Biochemist: What is the starting design, and how does it sit?

Structural biologist: It is a nanobody against the phenylpyruvate tautomerase PptA. All three CDRs meet a largely helical surface. Structures and binding effects alike are computed, not measured.

Biochemist: Here are the sequences, numbered sequentially along each chain.

Target: MPFITLQYTAAVDAAKAARLASEIADLACTVLRKDPRRTSVLLRPVDASHWFIAGQCLADTGRNAFRLEVTVTDESNTRADKQRFQREAFALLSGLFENLHPHSNVHVIDCRASAYGYGGISQEEHGYRATAPSAPDRT

Nanobody: QVQLVESGGGLVQAGDSLRLSCAASGRTDDILRMGWFRQAPGKERERVASIRLSVGSTDYADSVKGRFTISRDNAKRTLYLQMNTLKPEDTAVYYCAAKAFLGEWYWGQGTQVTVSS

Structure prediction before any mutation:
């Protein structure tokens, strides 16, 4: 299940937030072959006066930036998948945000299945439950 | 609701070209991808080509790579499929399709393409 965080300095209203979330989730799911019903997207606006690239504050340059992080289970995606995601995610967000700094970045974070999860259960255990036979728990 | 209307199908000879068009109308602001699918008699419907509307990135079935080109005209809300070097095995009903996030595909009525040898 991918967990997605997007940090950005551009102004985003509610309609654009919904569009960003659906575009990013759909892209991640199609390129990285994940389940959209299990995809989480957190949008985090960031103050441009608190973001420095090469020593320059974004507020002073008038440029926007983003940082996109997608956490996936390690060994579930190829190098080619990740390279495609790098290109397409940057292109997508360049079309949705104006005046992007070219150092806006995309991270595909490989995580061990035992080291993350949701609902109090590791991703490893979620995978086991999805493939386990549906049998009553009886003694 | 999205409505999709295909046109441009017909009977052609092997080696010919055809251009299919799909006019999209209705509520299209939540559509993320569009594509062309085809179904030959007795076979399952298969994806031929798709395009992500936001960035224009494309995907093609291996059987049509290098011969078919998907494109669109944003101003006219029209999707195209340029089919070059047609073969008898390309004979099928071609469907325009559109996808929103977490939704079912929207389908057009289909247009027949017949390629004689």

Take R to M at position 52, in CDR2. The arginine pairs with target D26, hydrogen-bonds to T30 and rests against L27. Is binding likely to strengthen?

Structural biologist: No, it probably weakens greatly, and no reliable pose emerges. In this setting, the lost polar contacts may matter.

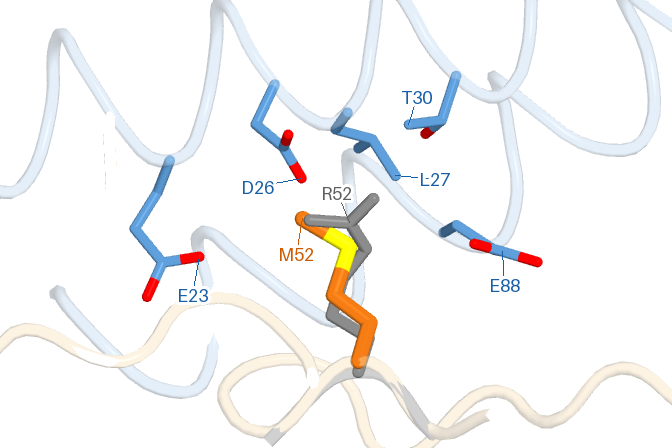
R to M at 52, overlaid near target D26, L27 and T30, with the old side chain gray, the new orange and target residues blue. Each close-up shows one of several predicted models, with close polar atoms joined by dashes; some don't hold up in repeat predictions, and the text doesn't count them.

Biochemist: Your verdict on R to Q at 33 with S to Y at 57? R33 pairs with target D26 and touches T30; S57 grazes E88.

Structural biologist: A major predicted hindrance, with uncertain placement. Glutamine cannot keep the salt bridge, though either edit could be responsible.

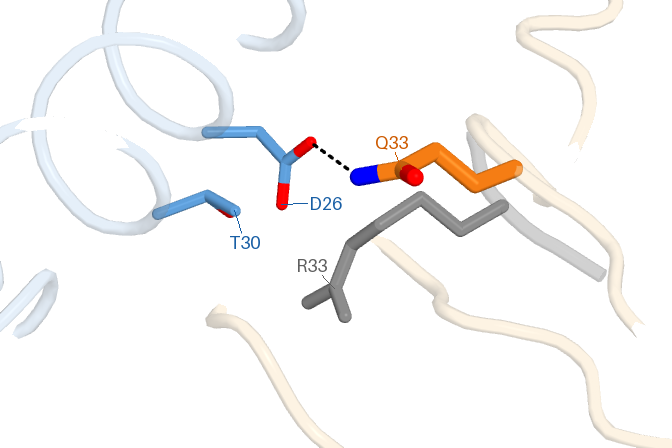
R to Q at 33, beside target D26 and T30.

Biochemist: Next, G to D at 56 and W to R at 105, neither in steady contact with the target. Which binds tighter, candidate or parent?

Structural biologist: The parent, by far, in the prediction. The candidate has no dependable pose, and the contacts don't explain why.

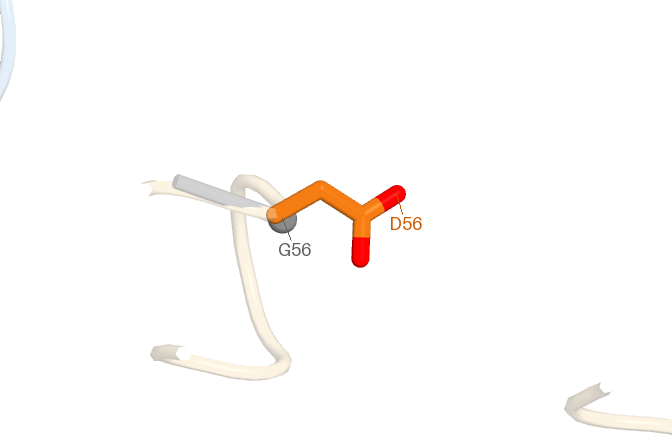
G to D at 56, with no target residue nearby.

Biochemist: Which way does affinity move with D to P at 29 and D to Y at 59? D29 makes a backbone hydrogen bond to target R19, and D59 pairs with R84.

Structural biologist: Likely downward. Neither replacement holds a contact, which may outweigh new ones from binder R33 to T30 and V55 to G95.

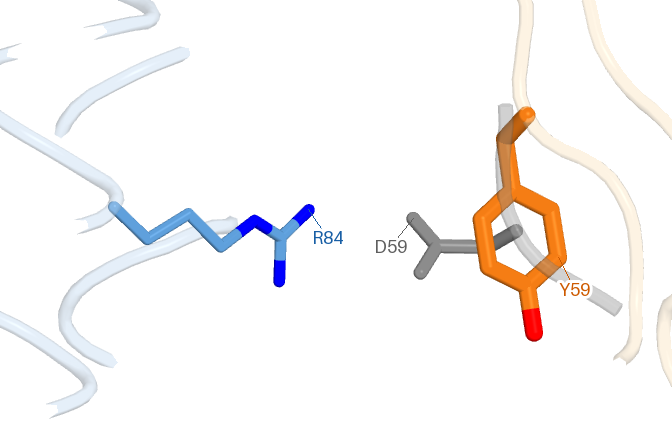
D to Y at 59, near target R84.

Biochemist: How is binding affected by R to L at 52 with F to L at 101? F101, in CDR3, lies against target S22, A25, D26 and P36.

Structural biologist: Very negatively, the model suggests, with no trustworthy pose. Two leucines may not make up for the lost charge and ring.

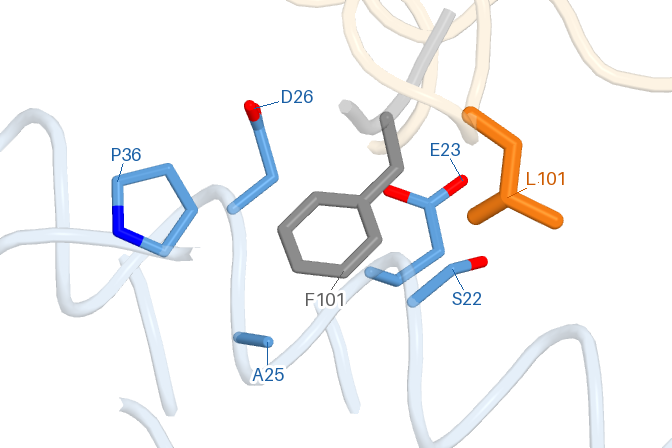
F to L at 101, overlaid near target S22, A25, D26 and P36.

Biochemist: Would D to Y at 59 with L to F at 102 strengthen binding? Binder D59 pairs with R84, and L102 touches target P36 and R37.

Structural biologist: No, it probably weakens sharply, and the pose is unresolved. The lost salt bridge or the added bulk could contribute.

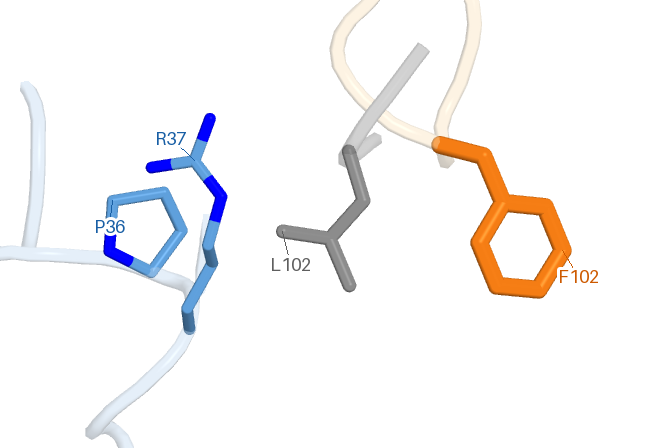
L to F at 102, overlaid near target P36 and R37.

Biochemist: Help or hindrance: S to Y at 54 with S to N at 57? S54 hydrogen-bonds to target E23, and S57 brushes E88.

Structural biologist: A predicted hindrance. Y54 meets R19 and L96, N57 bonds to A91's backbone, and binder R33 and K99 gain polar contacts. Losing the serine's bond and the D59 salt bridge may cost more.

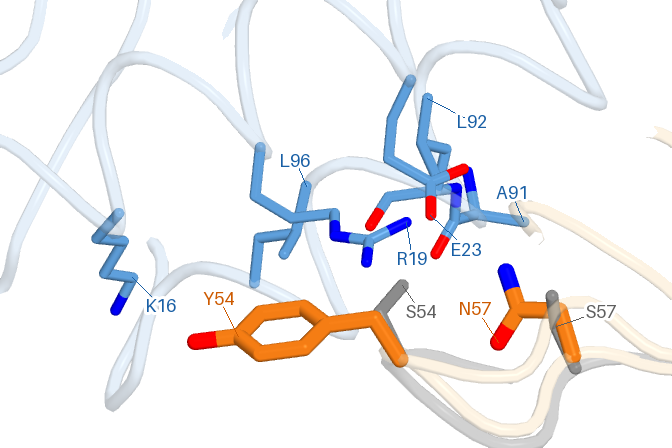
S to Y at 54 and S to N at 57, near target R19, E23, A91 and L96.

Biochemist: Compare the parent with I to F at 31 plus R to L at 52. I31's backbone bonds to target R19; R52 holds D26 and T30.

Structural biologist: The parent should bind far tighter. The candidate cannot be placed reliably, so the cause stays unclear.

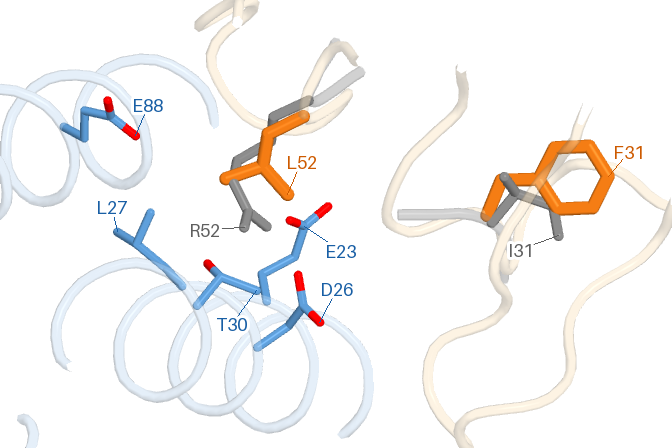
R to L at 52 and I to F at 31, overlaid, with target D26, L27 and T30.

Biochemist: Predict the shift for R to M at 52 with F to L at 101, replacing the arginine at target D26 and the ring at P36.

Structural biologist: Upward; affinity likely rises, and this becomes the parent. M52 nestles against E23, L27 and L92. L101 meets A18, R19 and S22, bonding to S22 through its backbone. Binder S57 and T58 replace D59 at R84. Each edit fared badly in other candidates, so together they may permit a shifted fit.

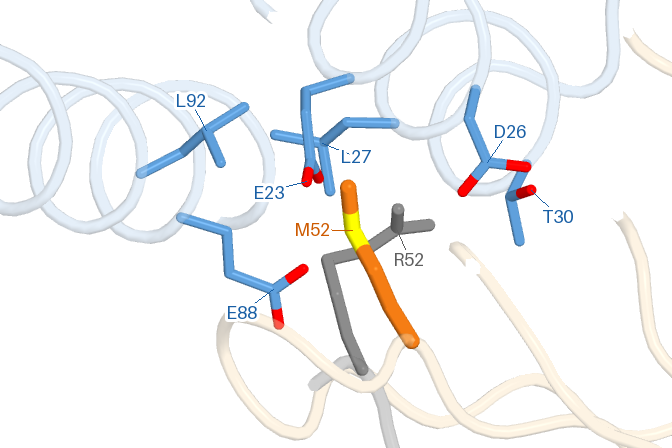
R to M at 52, among target E23, L27 and L92.

Biochemist: What about D to L at 29 with V to F at 55? D29 bonds to target R19, and V55 sits against A91 and L92.

Structural biologist: Predicted binding suffers badly, without a settled pose. The ring may crowd that patch, but the edits can't be separated.

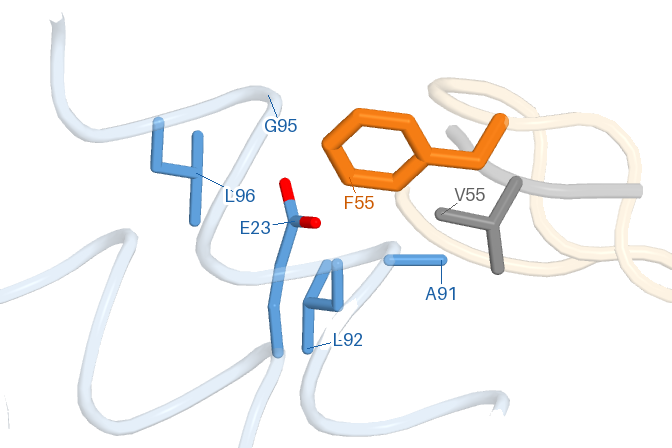
V to F at 55, near target A91 and L92.

Biochemist: Is V to I at 55, at that same patch, likely to strengthen binding?

Structural biologist: Yes, likely, and it carries forward. I55 keeps A91 and L92 and reaches E88, while binder D59 regains R84. The extra carbon plausibly fills spare room.

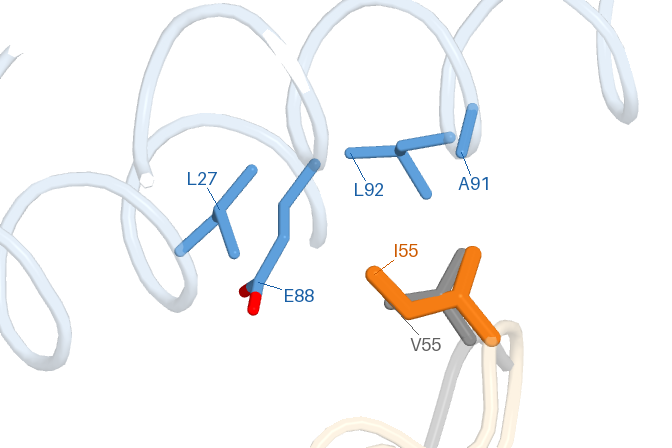
V to I at 55, beside target E88, A91 and L92.

Biochemist: Your verdict on R to S at 33 with S to Y at 54? R33 holds target D26 and T30; S54 bonds to E23.

Structural biologist: A severe predicted hindrance, with no convincing pose. Both edits probably forfeit polar contacts with the helix.

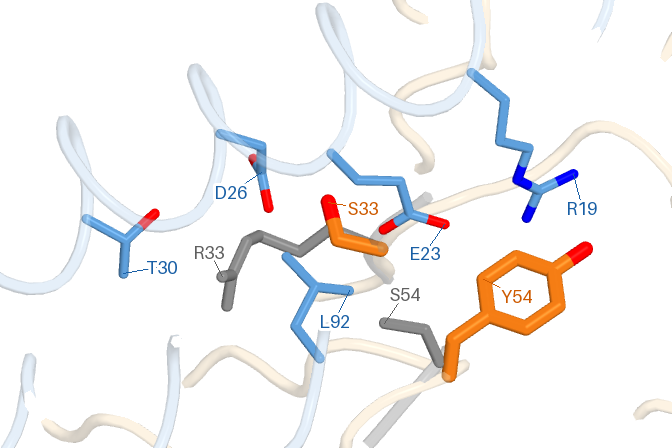
S to Y at 54 and R to S at 33, overlaid near target E23, D26 and T30.

Biochemist: Parent or candidate, for L to I at 32 with W to Y at 105? L32, in CDR1, touches target S22 and E23; W105 has no lasting contact.

Structural biologist: The candidate is expected to bind tighter, and both edits stay. I32 adds D26, binder R33 lies against D26 too, and the backbone bond to S22 passes from L101 to L102. Isoleucine's branching may fit better, though Y105, still without steady contact, could contribute.

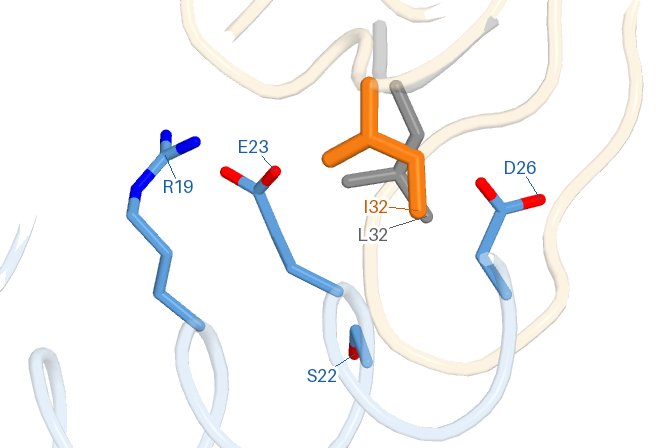
L to I at 32, against target S22, E23 and D26.

Biochemist: Where does affinity go with I to K at 32, which lies on target S22, E23 and D26?

Structural biologist: Likely steeply downward. K32 bonds to S22 and touches D26 but leaves E23, and binder D29 loses R19. Despite the nearby acids, no salt bridge forms, so this spot seems to prefer nonpolar contact.

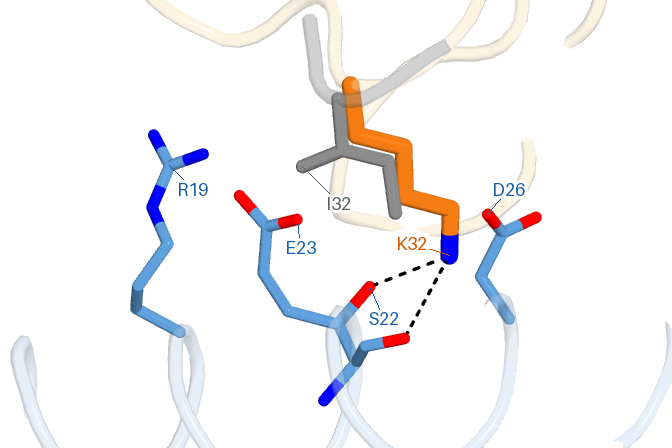
I to K at 32, near target S22, E23 and D26.

Biochemist: How is binding affected by R to S at 33 alone? The arginine grips target D26 and T30.

Structural biologist: Very negatively, in the prediction. Serine only skims D26, and binder M52 loses L92. This isolates R33, whose reach and charge appear to anchor the interface.

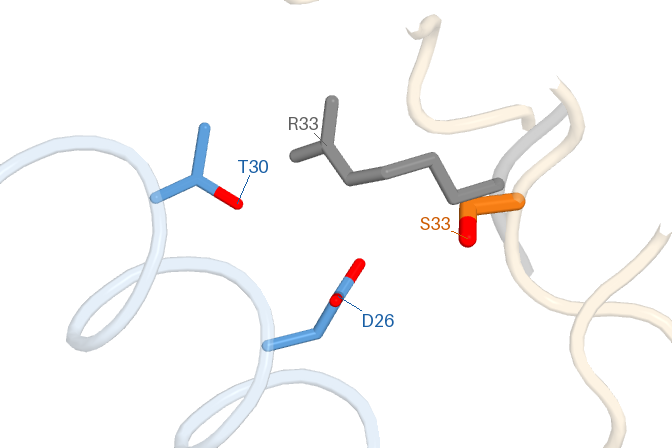
R to S at 33, near target D26 and T30.

Biochemist: Which design comes out best?

Structural biologist: The one carrying I32, M52, I55, L101 and Y105. It has a confident modelled interface and is predicted to bind far better than the start.

Sequence: QVQLVESGGGLVQAGDSLRLSCAASGRTDDIIRMGWFRQAPGKERERVASIMLSIGSTDYADSVKGRFTISRDNAKRTLYLQMNTLKPEDTAVYYCAAKALLGEYYWGQGTQVTVSS

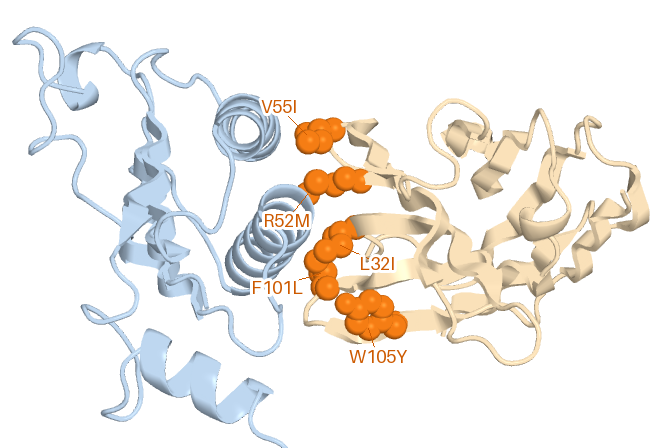
The final complex, target pale blue and binder pale orange, with changed side chains as orange spheres.

Biochemist: So what does this target want?

Structural biologist: The predictions favor charged partners around a snug aliphatic core. Binder R33 and K99 pair with target D26, D30 with R19, and D59 with R84, while serines at 54 and 57 bond to E23 and E88. Isoleucine suits 32, against the helix, and 55, against A91 and L92. Methionine at 52, on L27 and L92, is favored only together with leucine at 101. Avoid shortening R33 or putting lysine at 32. Aromatics at 54, 55 and 59 also look unpromising, though they appear only in paired edits.